The starting design was a 125-residue nanobody, modelled against a RatA family toxin from a type II toxin-antitoxin system of Rickettsiaceae. Whenever we speak of binding, we are relying on computed structures and outcomes, with nothing measured.

Target sequence: MHSIHEVRNLPYNSKIIRQVILDIEKYPEFLPWCHHAKILSLDEENHIIAELAISFKGFKEIYKSRIDTDHKGNDYFINVEAISGPFEYLINKWKITDLGDNNSEVDFFIDFKFKSKLLNSFMGMFFTLATKQMVNAFEERVKETCSK

Starting nanobody: EVQLVESGGGLVQPGGSLRLSCAASGVTYRISLMGWFRQAPGKGREFVATHPLVRGDGRTNYADSVKGRFTISRDNAGNSVYLQMNSLRAEDTAVYYCLFMALVNEETLEIEAYWGQGTQVTVSS

A model of the two together, with the target as the first chain:
Amino acid sequence: MHSIHEVRNLPYNSKIIRQVILDIEKYPEFLPWCHHAKILSLDEENHIIAELAISFKGFKEIYKSRIDTDHKGNDYFINVEAISGPFEYLINKWKITDLGDNNSEVDFFIDFKFKSKLLNSFMGMFFTLATKQMVNAFEERVKETCSK
Amino acid sequence: EVQLVESGGGLVQPGGSLRLSCAASGVTYRISLMGWFRQAPGKGREFVATHPLVRGDGRTNYADSVKGRFTISRDNAGNSVYLQMNSLRAEDTAVYYCLFMALVNEETLEIEAYWGQGTQVTVSS
């Protein structure tokens, strides 16, 4: 079981942050361990099924996720759940709060467990590093998008 | 470069015991583990047990089929692991491979796996 919770205040518009997170097919452009991302299903109620491949040298996994979004006042929610692949479970939640004046609060949560005992043994400390790199990569992509 | 030296395989009667050893030499990594996989004829490699080499953070894990019978342990002085195999059964017959797995580059998140040559364990009545 691996669980990480981070809250960051970012000097960027909440709409751009949401766009970067939901632009799933662009993940291979900026996430160094992601080499494939494909939206398989998208309905008009923001219910997305996506397929992602994560790759580290010597390790490759493919999984499918269900992504659901919701909007409540100044809060935008993105809820991700693995529905196939190497995870016994994976739950990822984003809460993006519009603070006004191109300022946002991003509340990031992930909790997961692999089916494989080898992966769970190794991925504890490794996955903490990988997750922090992922969150940093999203932030950098938002910065690049805002600099246009 | 990591090199693995395995020992301890052999022929044993059902109910008997064997102790496998694997020593890793070469570059030391901050995040690494060692473990054992096995391969019976006509089958793929099967997870047996793992032991982390990270100080102060680690859990051993076992395949369900060996829990309570096999114990993985670590040499405090170095990068060696041992597999104590008790109450051996015919289905434990396989080539046992030592694994060393490490995060070799923390910036690029590169993982490397190194395998031993394998040691034969035969449980025969």
């Amino acid at each position: 079981m691996h669980s990480i919770h981070e809250v960051r205040n970012l000097p960027y518009n909440s709409k751009i942050i949401r766009q970067v997170i939901l632009d799933i097919e662009k993940y291979p452009e900026f996430l160094p361990w992601c080499h494939h991302a494909k939206i398989l299903s998208l309905d008009e109620e923001n219910h997305i099924i996506a397929e992602l491949a994560i790759s580290f040298k010597g390790f490759k996994e493919i999984y499918k996720s269900r992504i659901d979004t919701d909007h409540k006042g100044n809060d935008y929610f993105i809820n991700v759940e693995a529905i196939s692949g190497p995870f016994e479970y994976l739950i990822n939640k984003w809460k993006i709060t519009d603070l006004g004046d191109n300022n946002s609060e991003v509340d990031f949560f992930i909790d997961f467990k692999f089916k494989s005992k080898l992966l769970n043994s190794f991925m504890g400390m490794f996955f903490t590093l990988a997750t922090k790199q992922m969150v940093n990569a999203f932030e950098e992509r938002v910065k690049e998008t805002c600099s246009k | 470069e990591v090199q693995l030296v395995e020992s301890g395989g052999g022929l044993v009667q059902p109910g008997g015991s064997l102790r496998l050893s694997c020593a890793a030499s070469g570059v030391t990594y901050r995040i690494s583990l060692m473990g054992w996989f096995r391969q019976a004829p006509g089958k793929g490699r099967e997870f047996v047990a793992t032991h982390p080499l990270v100080r102060g953070d680690g859990r051993t894990n076992y395949a369900d089929s060996v829990k309570g019978r096999f114990t993985i342990s670590r040499d405090n002085a170095g990068n060696s692991v041992y597999l104590q195999m008790n109450s051996l059964r015919a289905e434990d017959t396989a080539v046992y491979y030592c694994l060393f797995m490490a995060l070799v580059n923390e910036e690029t998140l590169e993982i490397e796996a190194y395998w031993g040559q394998g040691t034969q364990v035969t449980v025969s009545s």

Numbering runs sequentially along each chain, without an antibody scheme. The nanobody lay along a helical stretch of the target, with its Leu33, Met101 and Leu103 covering a hydrophobic strip formed by target Leu118, Phe122 and Phe126. Its CDR3 reached across to target Trp33, Phe56 and Lys57, while binder Asp64 and Glu112 made salt bridges to target Lys117 and Lys57, respectively. This was our first baseline, the best design so far, against which each variant was compared.

## Variant 1: I111L

I111L, in CDR3, was predicted to disfavor binding. Leucine still packed against target Phe56, Phe122 and Phe126, but isoleucine's backbone hydrogen bond to target Lys57 disappeared. Isoleucine branches at the beta carbon, which favors an extended backbone and may have suited this loop.

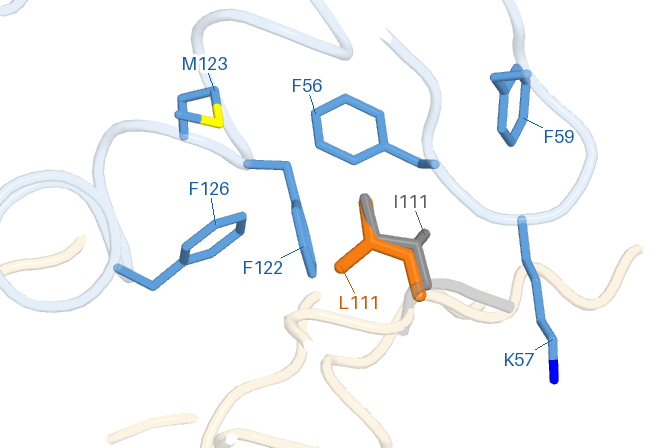
I111L near target Phe56, Lys57, Phe122 and Phe126, with the old side chain gray, the new one orange and the target blue. These views use one predicted model apiece and draw its polar contacts as dashes; a bond that most other predictions lack is treated as absent in the text.

## Variant 2: T50V

With T50V in CDR2, predicted binding rose. Threonine had hydrogen-bonded to target Ser121; valine packed against that serine and Leu118, while binder Arg59 gained a backbone hydrogen bond to Ser121. Trading a hydroxyl for a methyl probably suited the neighboring leucine. This became the baseline.

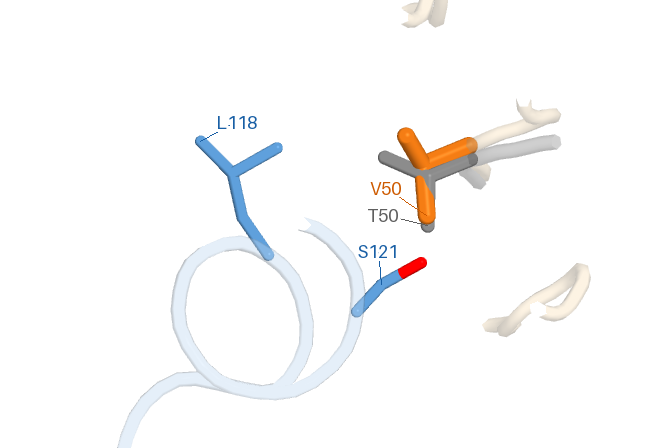
T50V beside target Leu118 and Ser121.

## Variant 3: I31T+S32Y+D57T

For I31T+S32Y+D57T, we expected weaker binding than the baseline's. In CDR1, Thr31 kept target Met125 but lost Phe126, and Tyr32 only grazed Met125. In CDR2, Thr57 replaced packing on target Gly124 with a hydrogen bond to its backbone. We could not assign the decline to any one mutation.

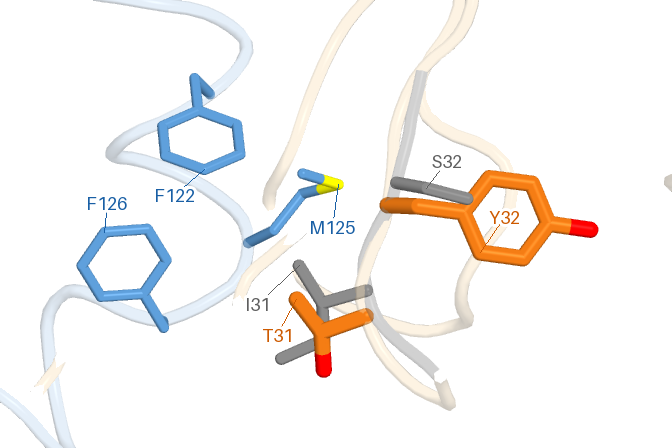
I31T and S32Y with target Phe122, Met125 and Phe126.

## Variant 4: L103Q

Predicted affinity after L103Q stood far below the baseline's. This CDR3 leucine had rested on target Phe126, and glutamine left the complex without a reliable pose. A polar amide was probably a poor cover for that aromatic ring.

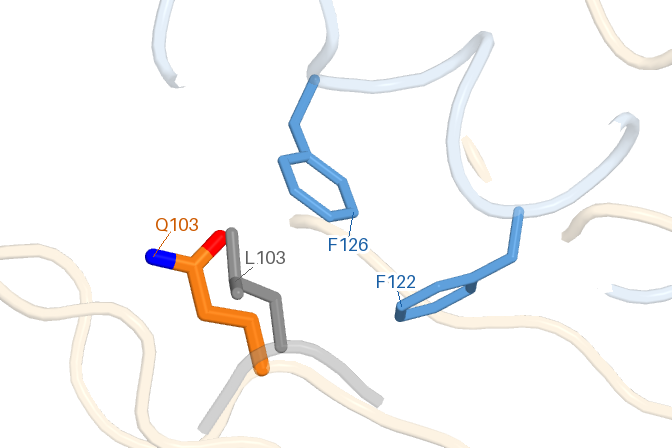
L103Q, laid onto the earlier design's pose, near target Phe122 and Phe126.

## Variant 5: A113L

A113L, late in CDR3, had a roughly neutral influence on predicted binding. Neither side chain touched the target consistently, although binder Val54 gained packing on target Met125. We kept the baseline.

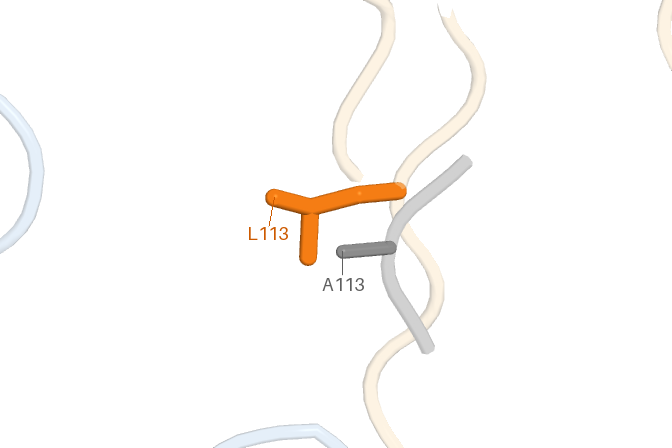
A113L, with no target residue close enough to draw.

## Variant 6: S32G+V50T+M101R

With S32G+V50T+M101R in place, predicted binding fell. The nanobody adopted a different pose: Arg101 hydrogen-bonded to target Asn46, and Gly32 and Thr50 brushed target Leu42 and Glu44. Met101 had covered target Leu118 and Phe122, where a charge would plausibly be unwelcome, but arginine was never tested alone.

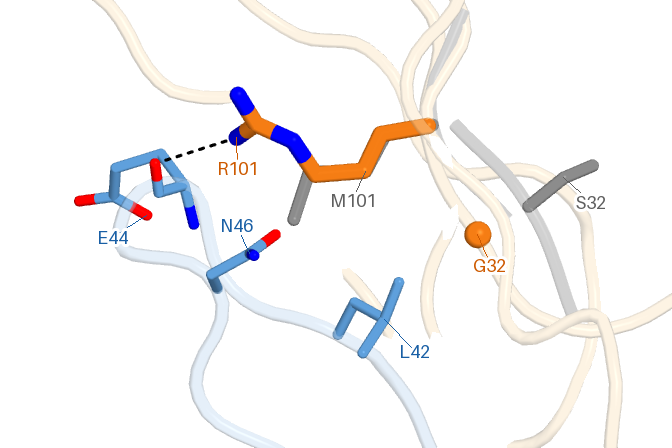
M101R and S32G near target Leu42, Glu44 and Asn46, with the old binder laid onto the new pose.

## Variant 7: A102D

We expected A102D to bind much more weakly than the baseline. This CDR3 alanine had only skimmed target Phe122, yet with aspartate no dependable pose emerged. A larger, charged group may have been hard to accommodate between binder Met101 and Leu103, both of which contacted the target.

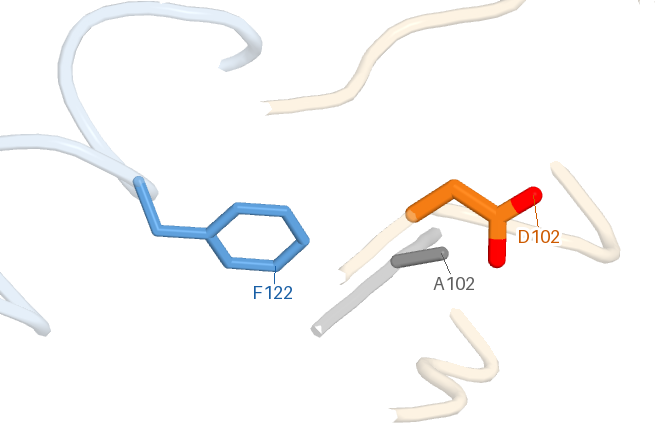
A102D beside target Phe122.

## Variant 8: M101Y

Computed affinity after M101Y was about level with the baseline's. Tyrosine covered target Leu118 and Phe122 as methionine had, suggesting room for a ring. However, binder Val50 lost target Leu118, and binder Arg59 lost its bond to Ser121. Methionine stayed.

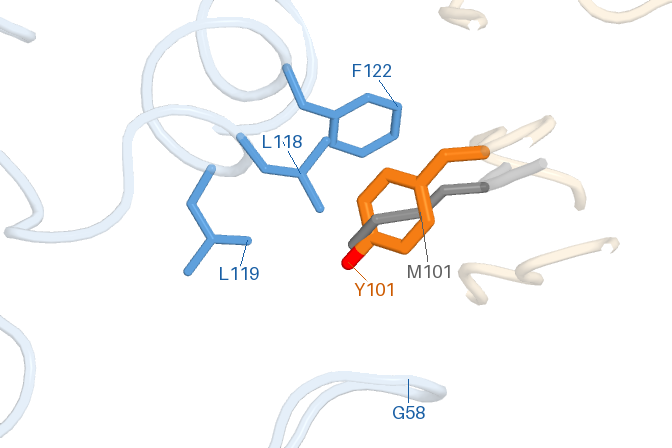
M101Y among target Gly58, Leu118, Leu119 and Phe122.

## Variant 9: I31V

I31V made little difference to predicted binding. The shorter side chain held on to target Met125 but no longer reached Phe126, so isoleucine's contact with that ring apparently contributed little. The baseline was unchanged.

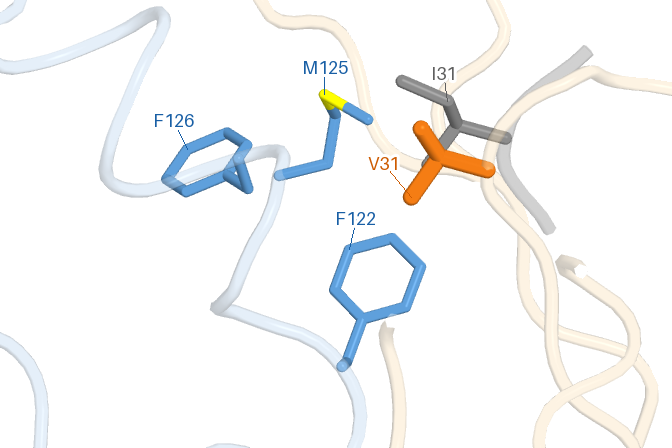
I31V near target Phe122, Met125 and Phe126.

## Variant 10: A102V

With A102V in place, modelled binding fell sharply. Valine made no consistent target contact, and binder Leu33 and Val50 both came off target Leu118, despite new hydrogen bonds elsewhere to target Gly124, Thr128 and Gln133. Since valine is uncharged, size looked like the problem it shared with aspartate.

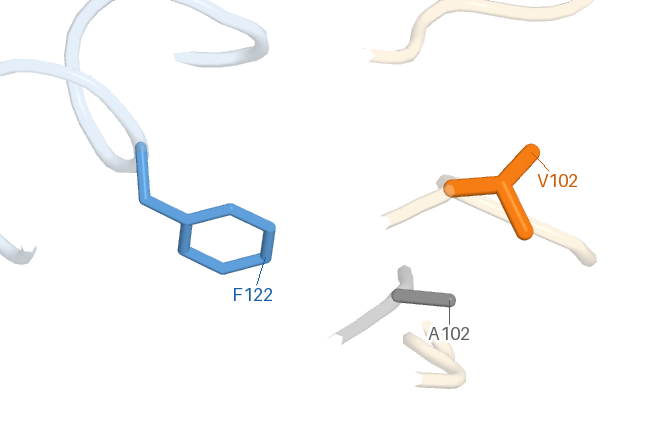
A102V next to target Phe122.

## Variant 11: I31W

For I31W, we expected stronger binding than the baseline's. Tryptophan met the same target residues as isoleucine, Met125 and Phe126, but its broad ring probably covered them more fully. Binder Pro52 also gained target Met125, and CDR3 contacts shifted, with Leu109 leaving target Phe56 and gaining Pro32. Trp31 joined Val50 in the baseline.

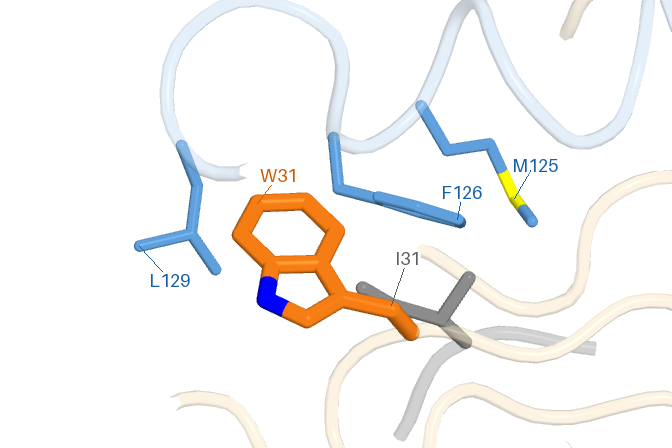
I31W with target Met125, Phe126 and Leu129.

## Variant 12: L103T

Predicted affinity after L103T stood well below the baseline's. Leucine had packed on target Phe126, whereas threonine gave no trustworthy pose. Two polar replacements of different lengths now suggested that this spot needed hydrophobic bulk.

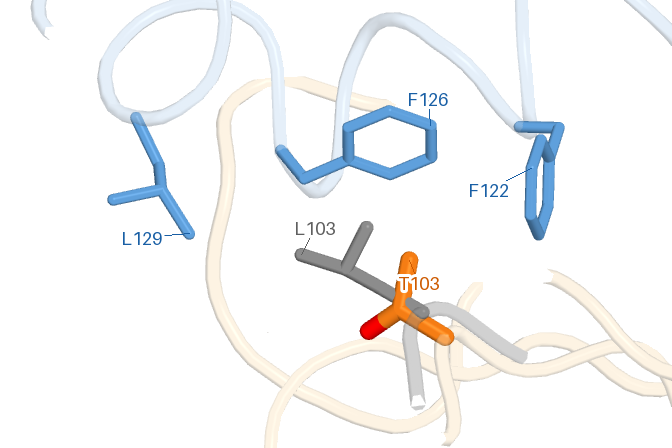
L103T near target Phe122, Phe126 and Leu129.

## Variant 13: A102I

A102I strongly disfavored binding in the prediction. Like alanine, isoleucine hardly touched target Phe122, so the contacts did not explain the drop. With aspartate and valine, it suggested that the loop's shape depended on a small residue here.

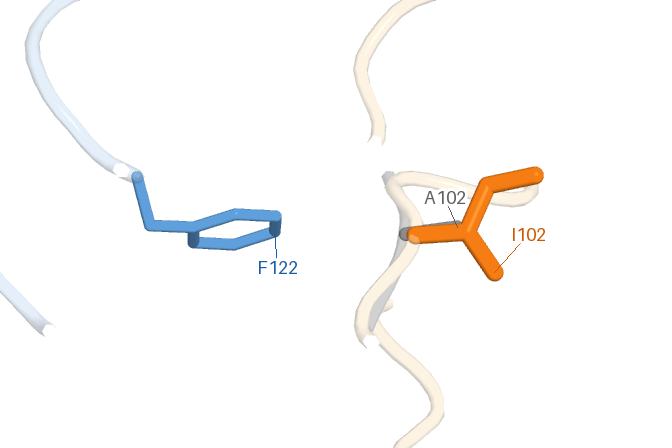
A102I alongside target Phe122.

## Variant 14: V50T

With the reversion V50T in place, predicted binding fell. Threonine still touched target Leu118, but binder Pro52 lost Met125 and binder Asn61 lost its packing on Lys117. New backbone bonds from CDR3 to target Lys57 evidently did not compensate. The nonpolar valine had now been preferred in two backgrounds.

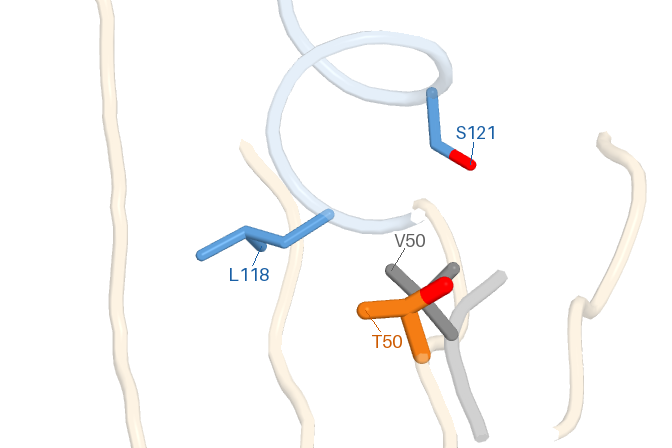
V50T beside target Leu118 and Ser121.

## Variant 15: I111L

For I111L on the Trp31 baseline, we expected weaker binding. Leucine kept target Phe56 and Phe122 and exchanged Trp33 for Phe126. The lost contact differed from that in the earlier test, so side-chain shape seemed the likelier common cause.

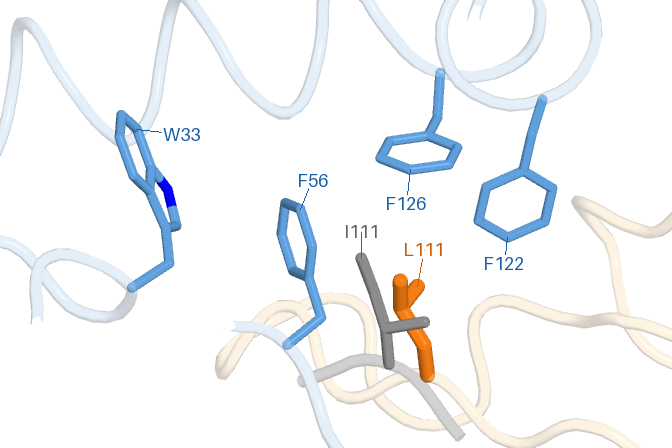
I111L among target Trp33, Phe56, Phe122 and Phe126.

## Variant 16: S32G

Computed affinity after S32G stood below the baseline's. Serine and glycine both only brushed target Met125, so the contacts offered no explanation. Glycine may have made CDR1 too flexible next to Trp31.

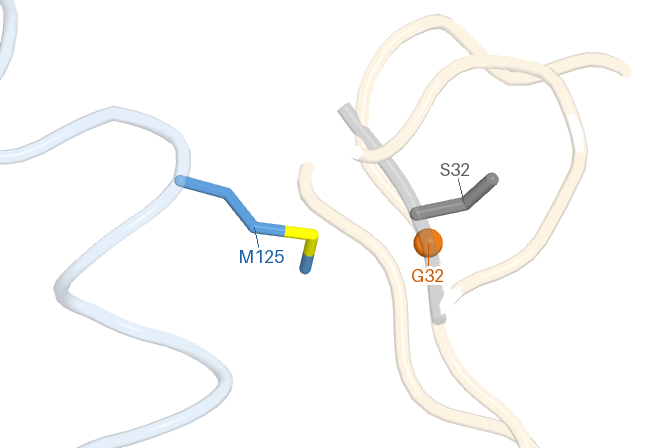
S32G near target Met125.

## Variant 17: W31T+V50T+A113D

W31T+V50T+A113D was predicted to disfavor binding heavily. No credible pose remained once the nonpolar partners of target Met125, Phe126 and Leu118 became threonines and an acid was placed near target Lys57. V50T alone had already been costly, but the other mutations' shares were unresolved.

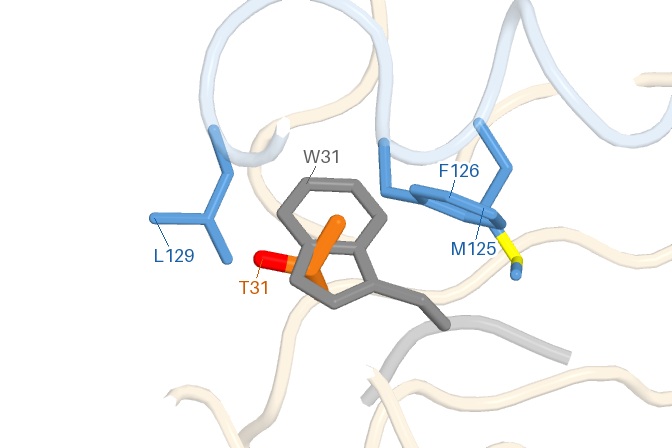
W31T with target Met125, Phe126 and Leu129.

## Variant 18: S32A+I111V+A113L

With S32A+I111V+A113L in place, predicted binding rose. Val111 retained beta branching and target Phe56 and Phe122, giving up Trp33 and gaining Lys57. Ala32 just grazed target Met125, as serine had, and Leu113 lightly touched target Lys57 and Gly58. Binder Asn61 also gained a hydrogen bond to the backbone of target Lys117. A113L had been neutral earlier, but no single mutation could be credited. We carried all three forward.

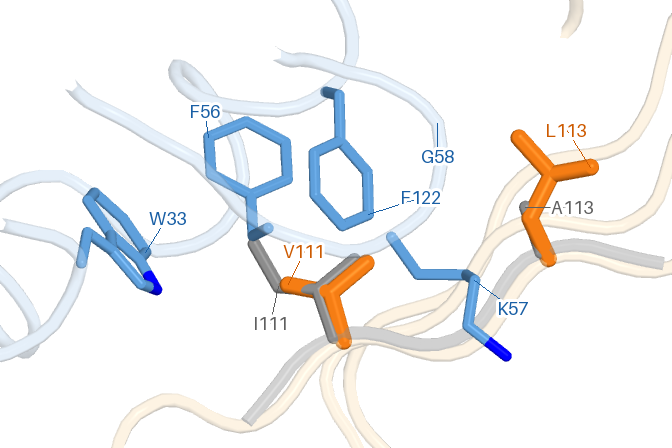
I111V and A113L near target Trp33, Phe56, Lys57, Gly58 and Phe122.

## What the target wanted

The best design overall carried I31W+S32A+T50V+I111V+A113L. It had a confidently modelled interface and was predicted to bind far better than the start.

Final nanobody: EVQLVESGGGLVQPGGSLRLSCAASGVTYRWALMGWFRQAPGKGREFVAVHPLVRGDGRTNYADSVKGRFTISRDNAGNSVYLQMNSLRAEDTAVYYCLFMALVNEETLEVELYWGQGTQVTVSS

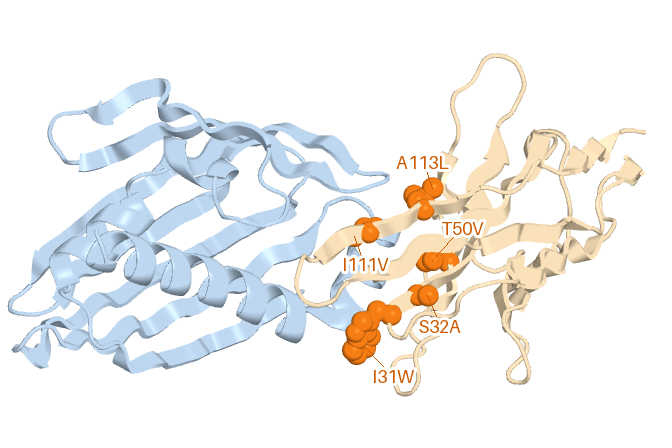
The final complex, with the target pale blue, the binder pale orange and side chains that differ from the start as orange spheres.

The predictions favored hydrophobic cover along the target's helical strip: a large aromatic at binder position 31 over Met125 and Phe126, valine at 50 against Leu118, methionine or tyrosine at 101 over Leu118 and Phe122, and leucine at 103 on Phe126. At binder position 111, they favored a beta-branched hydrophobe against target Phe56 and Phe122. Binder Leu33, Leu109 and the salt bridges to target Lys117 and Lys57 were part of both the starting and final interfaces, but were never tested by mutation.

They disfavored polar residues at binder positions 50 and 103, leucine at 111, glycine at 32, and every larger replacement tried for Ala102. That alanine scarcely met the target, yet keeping it small appeared to matter as much as keeping the main contacts hydrophobic.